Q: Which residue stands out at this site, and what are we starting from?

A: An arginine projecting from a helix of the target, an anti-sigma factor antagonist from Streptosporangiales. Every structure and outcome here is a computed prediction, not a laboratory measurement.

Q: Here is the target sequence: MITVSPGEGPDEARTGVAFSLVRRSTHTIIRLRGEIDIATAPALRERLLGVLRPGMGVIILDLSGVSFCDASGLGVLVGIHHHATAVGVTLRLTALHPRVTRLLHIHGLDRVLTIYPALADALTRD

And the starting binder, a nanobody, numbered sequentially rather than by an antibody scheme: QVQLVESGGGLVQAGGTLKLSCAASGSTSRINEMAWYRQAPGKQRELVASIYSDGDTDYADSVKGRFTISKDNAENTLYLRMNSLKPEDTAVYYCKAVLLRGGRLVDYWGQGTQVTVSS

Here is the predicted structure of the unmutated complex.
């Protein structure tokens, strides 16, 4: 069983990306809060990789608390997607800021990453 | 399946004003952004202005302070108010909408409306 930390406190600026995980019967929700950039991306990548394991089924990555995401952050999301695919885990992204969604679109990454407008939309999928 | 129809283009003297409209119909829920692009003869299509679902906007440097993008409360019609028009604003103006559907982003384009600014 993957041990999940209770949500770290809200992103208080300069503390990195807060990470919380909630398990449900049919899926796992990971909520992120803060800014994903070159300074925070390596630690976030390590934490997300540490959570992923075969048999988890569906993971929903809720980005509603992510105020900023640049190319480094996109790299983390793509890398996590590839790892999830390799271990048979379905990754769904939700609640992205419209400018982050635009950035994914420009790079064609929305054809790799599965993105839903809200958590409710991501929850109604298989 | 969204249909975008532009209107409001035409011939105007330099210094003049035009207001472009883009009526969106069909399945218009889940729009991430709408935008105006333009293409002058012999040039690449370029972004003029964008408005995002949260109301945030972007403008090309060449139009800042002169053009205003907006949308109605129902978000079915996109507008571009163009003030202080210059001959270099002459182009076909296209409406674009980007929707999040089925886990992916889908682009829709209008057919364009001609704007000609005479000196």
């Amino acid at each position: 069983m993957i041990t999940v930390s209770p949500g770290e406190g809200p992103d208080e600026a300069r503390t990195g990306v807060a990470f919380s995980l909630v398990r449900r019967s049919t899926h796992t929700i990971i909520r992120l809060r803060g800014e994903i950039d070159i300074a925070t991306a390596p630690a976030l990548r390590e934490r997300l990789l540490g959570v992923l394991r075969p048999g988890m089924g569906v993971i929903i990555l809720d980005l509603s608390g992510v105020s900023f995401c640049d190319a480094s952050g996109l790299g983390v999301l793509v890398g996590i997607h590839h790892h999830a695919t390799a271990v048979g885990v379905t990754l769904r992204l939700t609640a992205l800021h419209p400018r982050v969604t635009r950035l994914l679109h420009i790079h064609g990454l929305d054809r790799v990453l599965t993105i839903y407008p809200a958590l409710a939309d991501a929850l109604t999928r298989d | 399946q969204v249909q975008l129809v532009e209107s409001g283009g035409g011939l105007v003297q330099a210094g003049g004003t035009l207001k472009l409209s883009c009526a969106a119909s069909g399945s218009t829920s889940r729009i991430n952004e709408m935008a105006w692009y333009r293409q002058a003869p012999g040039k690449q299509r370029e972004l003029v202005a964008s408005i995002y679902s949260d109301g945030d906007t972007d403008y090309a440097d060449s139009v800042k302070g002169r053009f205003t993008i907006s949308k109605d409360n129902a978000e079915n019609t996109l507008y571009l108010r163009m003030n202080s028009l210059k001959p270099e604003d002459t182009a076909v103006y296209y409406c674009k909408a980007v929707l999040l559907r089925g886990g992916r982003l889908v682009d829709y384009w209008g057919q364009g409306t001609q704007v000609t600014v005479s000196s």

How do they meet?

A: That arginine, target Arg102, forms a salt bridge with binder Glu33, while target Arg99 pairs with binder Asp56 and Asp58. The binder's CDR3 loop reaches target His105, Asp110, Ile115 and Pro117.

Q: Is the p.Tyr52Trp design worse at binding than the starting nanobody?

A: Yes, it is predicted to be far worse. Binder Tyr52, in CDR2, nestles against target Pro98, Arg99 and Arg102. With tryptophan, no reliable binding arrangement emerges, suggesting that the larger ring does not fit.

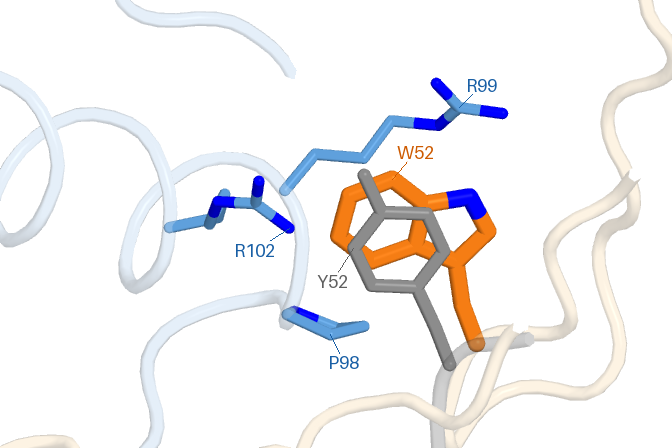
The p.Tyr52Trp edit, with the old side chain gray, the new one orange, and target Pro98, Arg99 and Arg102 blue. These views use one predicted model apiece and draw its polar contacts as dashes; the text goes by what most predictions agree on, which may be fewer bonds.

Q: Is it correct to say that p.Leu105Gln outperforms the starting design?

A: No, it is predicted to underperform badly. Binder Leu105, in CDR3, lies against target Thr101, His105 and Asp110, and its backbone hydrogen-bonds to Asp110. The glutamine design cannot be placed with confidence, perhaps because a polar amide is costly to bury here.

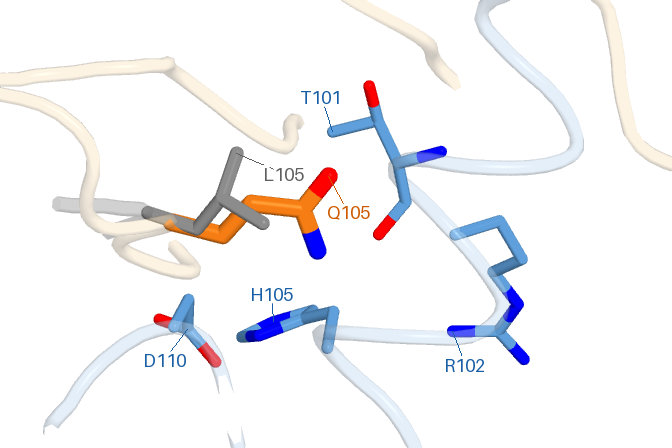
The p.Leu105Gln design laid onto the earlier pose, beside target Thr101, Arg102, His105 and Asp110.

Q: In terms of binding, is p.Leu105Val an improvement or a regression?

A: A predicted improvement, and it is carried forward. Valine still touches target His105 and Asp110 but loses Thr101 and the backbone hydrogen bond. Binder Ser50 gains a hydrogen bond to target Arg102, while binder Val98 and Leu100 let go of target His105 and Ile115, respectively. A smaller hydrophobic residue may let the nanobody settle differently, though these mixed changes do not clearly explain the gain.

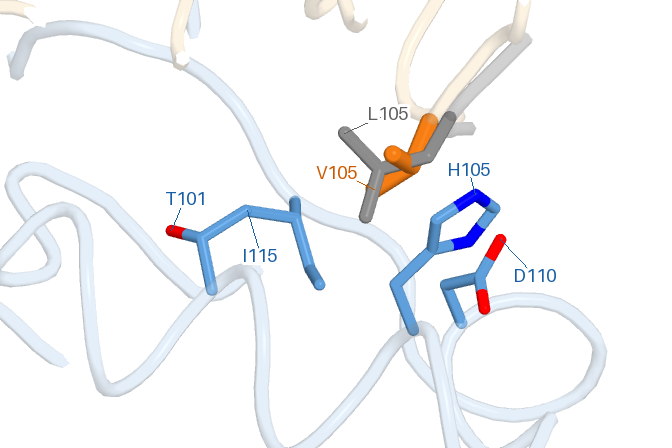
The p.Leu105Val edit with target Thr101, His105, Asp110 and Ile115.

Q: Would p.Leu100Tyr be preferred over the best design so far?

A: Yes, it is expected to bind better, and it is kept. In CDR3, binder Leu100 touches only target Pro117. Tyrosine spreads across target Thr101, Ile115, Tyr116 and Pro117 and hydrogen-bonds to Thr101, so a broad ring with a polar tip seems to suit this patch. Binder Glu33 also settles against target Arg102, and binder Val105 recovers the backbone bond to target Asp110.

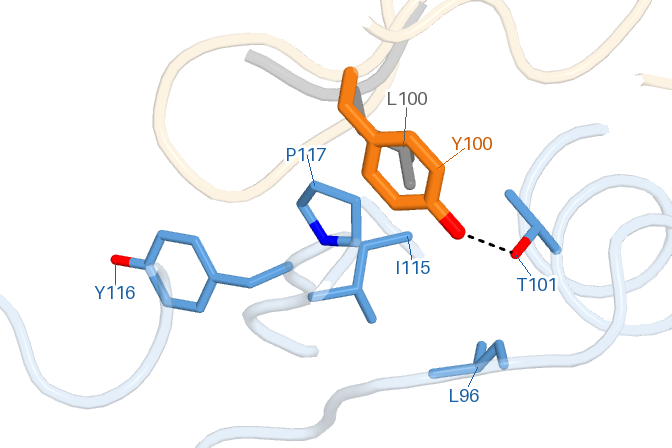
The p.Leu100Tyr edit with target Leu96, Thr101, Ile115, Tyr116 and Pro117.

Q: Before I put p.Ser53Val on the order sheet, does it hurt binding?

A: No, it is essentially neutral in the prediction, and serine stays. Binder Ser53, in CDR2, only grazes target Pro98. Valine makes fuller contact, apparently to little effect.

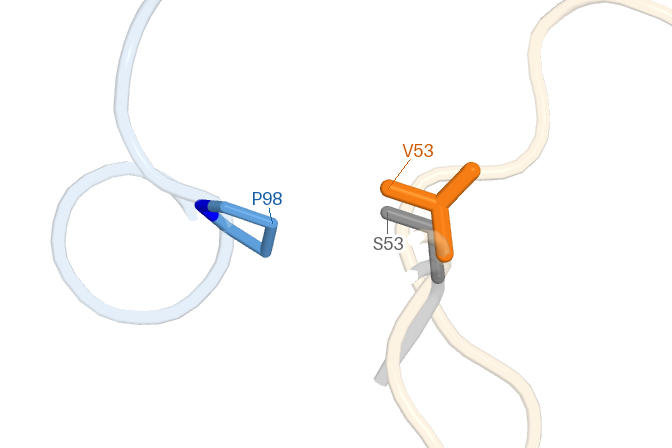
The p.Ser53Val edit beside target Pro98.

Q: How would p.Arg104Lys change engagement with the target?

A: Modelled engagement is about unchanged, so arginine remains. Binder Arg104, in CDR3, rests against target Asp110, whereas lysine hydrogen-bonds to that residue's backbone. Both are long and positive, which may make them interchangeable here.

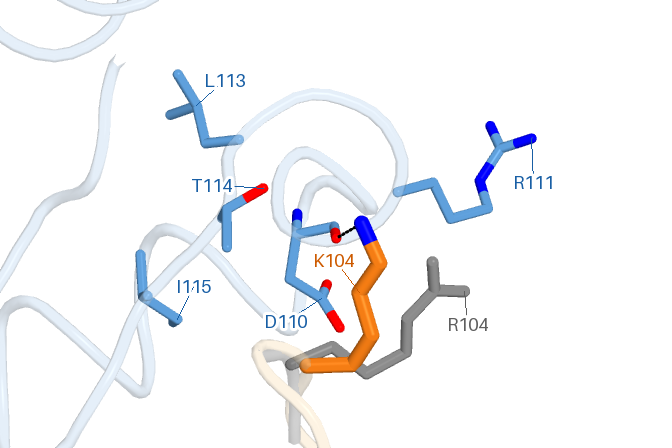
The p.Arg104Lys edit with target Asp110, Arg111, Leu113, Thr114 and Ile115.

Q: Is p.Asp56Arg worse at binding than the best design so far?

A: Yes, far worse by prediction. Binder Asp56, in CDR2, forms a salt bridge with target Arg99, and the arginine design finds no convincing placement. Reversing the charge probably turns attraction into repulsion.

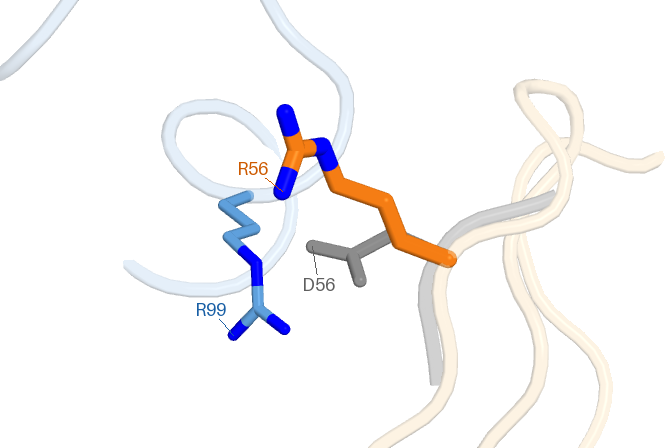
The p.Asp56Arg design laid onto the earlier pose, beside target Arg99.

Q: Is it correct to say that p.Tyr52Phe/p.Val98Gly outperforms the best design so far?

A: Yes, it is predicted to bind better, and both edits are carried forward. Binder Phe52 keeps the ring against target Pro98, Arg99 and Arg102, giving up a hydrogen bond that tyrosine by now makes to Arg102. In CDR3, binder Val98 is back against target His105 before the edit, whereas glycine has no lasting contact. Binder Asp58 gains a salt bridge to target Arg102, which may outweigh those losses, but neither edit can be credited alone.

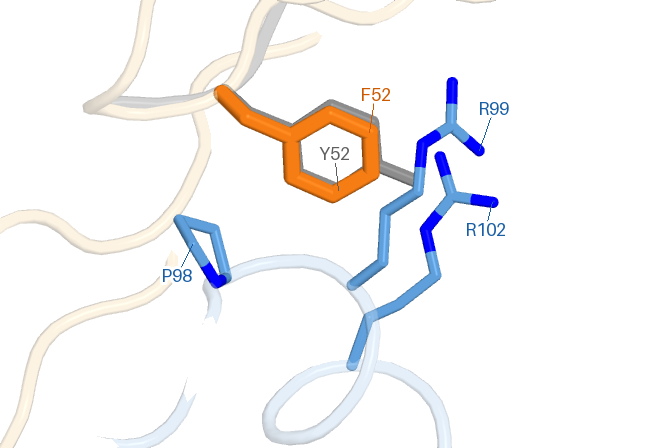
The p.Tyr52Phe edit with target Pro98, Arg99 and Arg102.

Q: Is p.Phe52Met/p.Gly103Trp an improvement or a regression?

A: A large predicted regression. Methionine touches the same target residues as binder Phe52. In CDR3, tryptophan preserves the backbone hydrogen bond between binder Gly103 and target Ile115 and adds contact with target Thr114 and Tyr116. Binder Asp54 also gains a hydrogen bond to target His97. These contacts do not explain the drop, and the edits' effects cannot be separated.

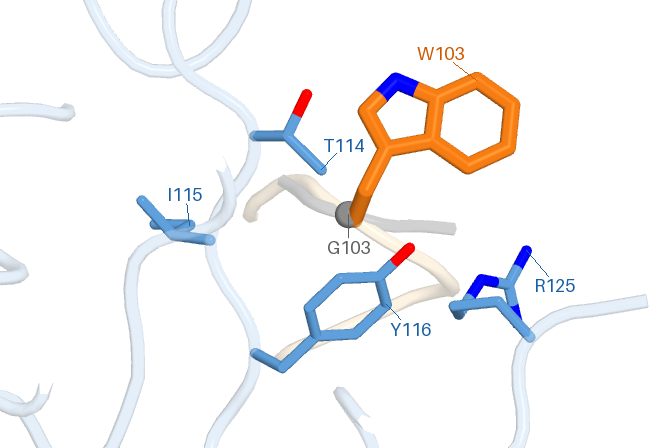
The p.Gly103Trp edit with target Thr114, Ile115, Tyr116 and Arg125.

Q: Would p.Asn32Gly be preferred for engaging the target?

A: No, the best design so far is expected to bind far better. Binder Asn32, in CDR1, hydrogen-bonds to the backbone of target Pro98 and fits against Pro98 and Thr101. Glycine keeps none of this and may also loosen the loop.

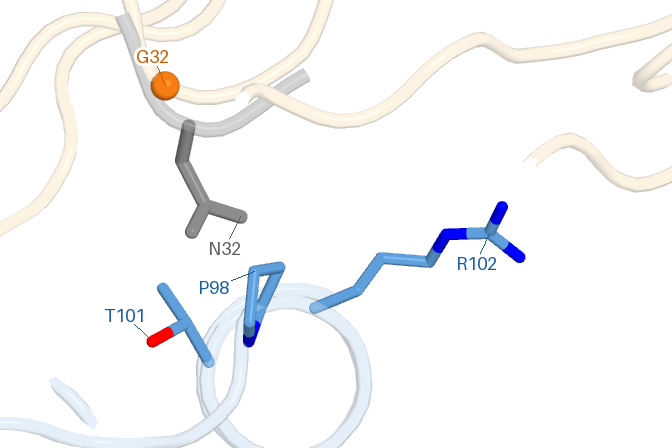
The p.Asn32Gly edit with target Pro98, Thr101 and Arg102.

Q: Before I order p.Gly103Tyr, does it hurt binding?

A: Yes, predicted binding suffers. Like tryptophan, tyrosine retains the backbone bond to target Ile115 and leans on target Thr114 and Tyr116. The added contact does not account for a loss; perhaps glycine allows a loop shape that bulky residues strain.

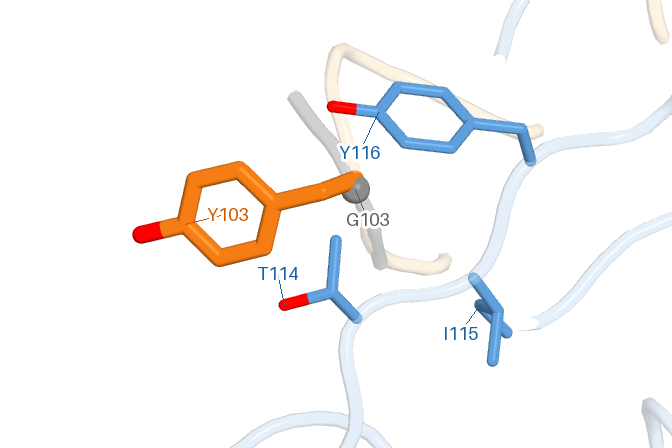
The p.Gly103Tyr edit with target Thr114, Ile115 and Tyr116.

Q: How would p.Tyr100Arg change engagement?

A: It greatly weakens modelled engagement. Binder Tyr100 spans target Thr101 and the stretch from Ile115 to Pro117, while arginine yields no dependable complex. A flexible, charged side chain is probably a poor match for this largely nonpolar patch.

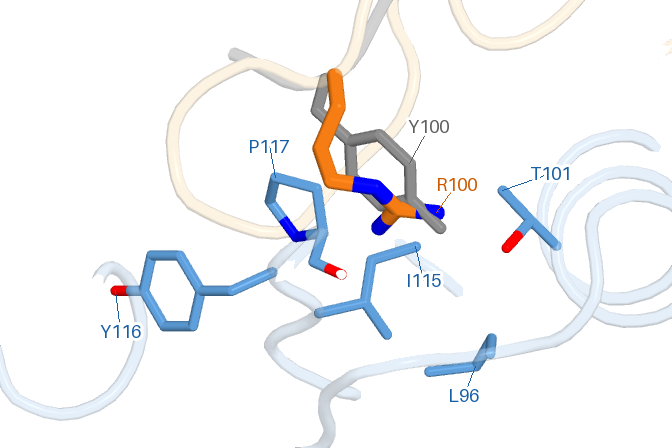
The p.Tyr100Arg design laid onto the earlier pose, with target Thr101, Ile115, Tyr116 and Pro117.

Q: Is p.Ser50Ala worse at binding than the best design so far?

A: Yes, it is computed to be far worse. Binder Ser50, in CDR2, hydrogen-bonds to target Arg102, and alanine makes no stable contact. The small hydroxyl may help hold that arginine among its acidic partners.

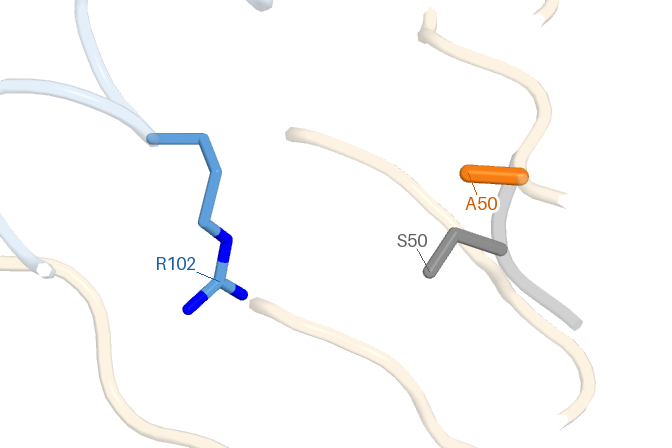
The p.Ser50Ala edit beside target Arg102.

Q: Is it correct to say that p.Tyr100Pro outperforms the best design so far?

A: No, its predicted binding falls far short. Proline keeps only target Pro117, losing tyrosine's hydrogen bond and its contact with target Thr101, Ile115 and Tyr116. Binder Arg30 picks up contact with target Pro117, apparently too little to compensate.

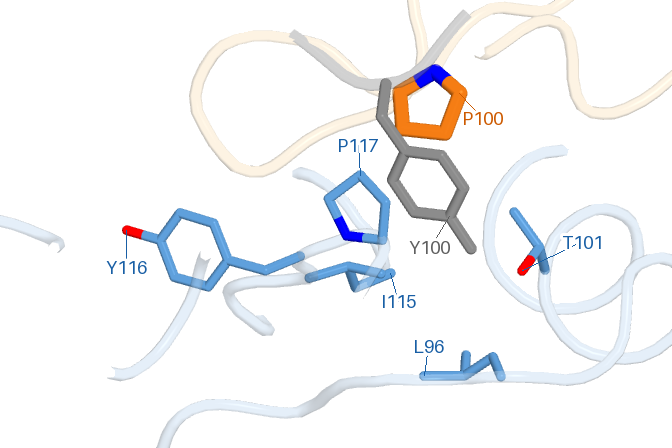
The p.Tyr100Pro edit with target Thr101, Ile115, Tyr116 and Pro117.

Q: Is p.Phe52Arg/p.Tyr100Arg an improvement or a regression?

A: A large predicted regression, with no trustworthy placement. The binder loses the ring beside target Pro98, Arg99 and Arg102 and the ring over target Ile115 to Pro117. Those arginines may repel binder Arg52, but p.Tyr100Arg is already very damaging alone, so the other edit's share is unknown.

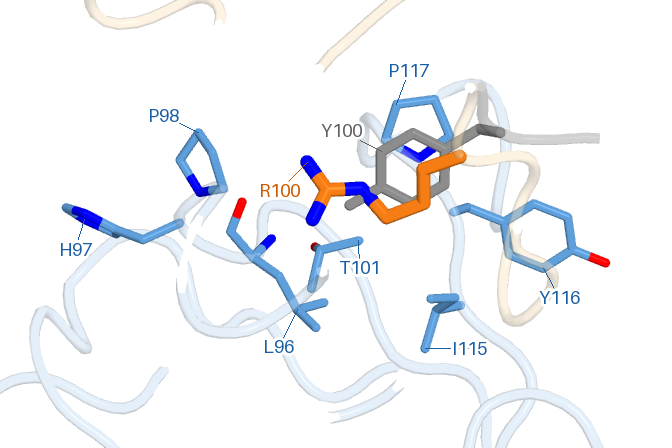
The p.Tyr100Arg edit in the paired design, laid onto the earlier pose, with target Pro98, Thr101, Ile115, Tyr116 and Pro117.

Q: Which design is best overall?

A: The one carrying p.Tyr52Phe/p.Val98Gly/p.Leu100Tyr/p.Leu105Val. It is predicted to bind far better than the start, with a confidently modelled interface. Its sequence is: QVQLVESGGGLVQAGGTLKLSCAASGSTSRINEMAWYRQAPGKQRELVASIFSDGDTDYADSVKGRFTISKDNAENTLYLRMNSLKPEDTAVYYCKAGLYRGGRVVDYWGQGTQVTVSS

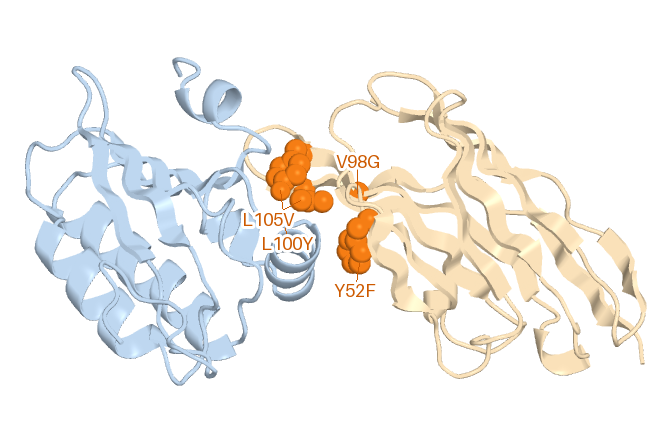
The final complex, with the target pale blue, the binder pale orange and the side chains that differ from the start as orange spheres.

Q: What does this target want from a binder?

A: Around target Arg99 and Arg102, the predictions favor acidic partners, here binder Glu33, Asp56 and Asp58, although only Asp56 is probed by an edit. They also favor a hydroxyl at binder position 50, a single aromatic ring at 52, and asparagine at 32 to bond with the backbone of target Pro98.

In the binder's CDR3, they favor tyrosine at 100, glycine at 103 and a compact hydrophobic residue such as valine at 105. Binder positions 53 and 104 tolerate the modest edits tried. The predictions argue against positive charge at 56 or 100, proline at 100, tryptophan at 52, glutamine at 105, large rings at 103, and stripping the hydrogen-bonding groups from 32 or 50.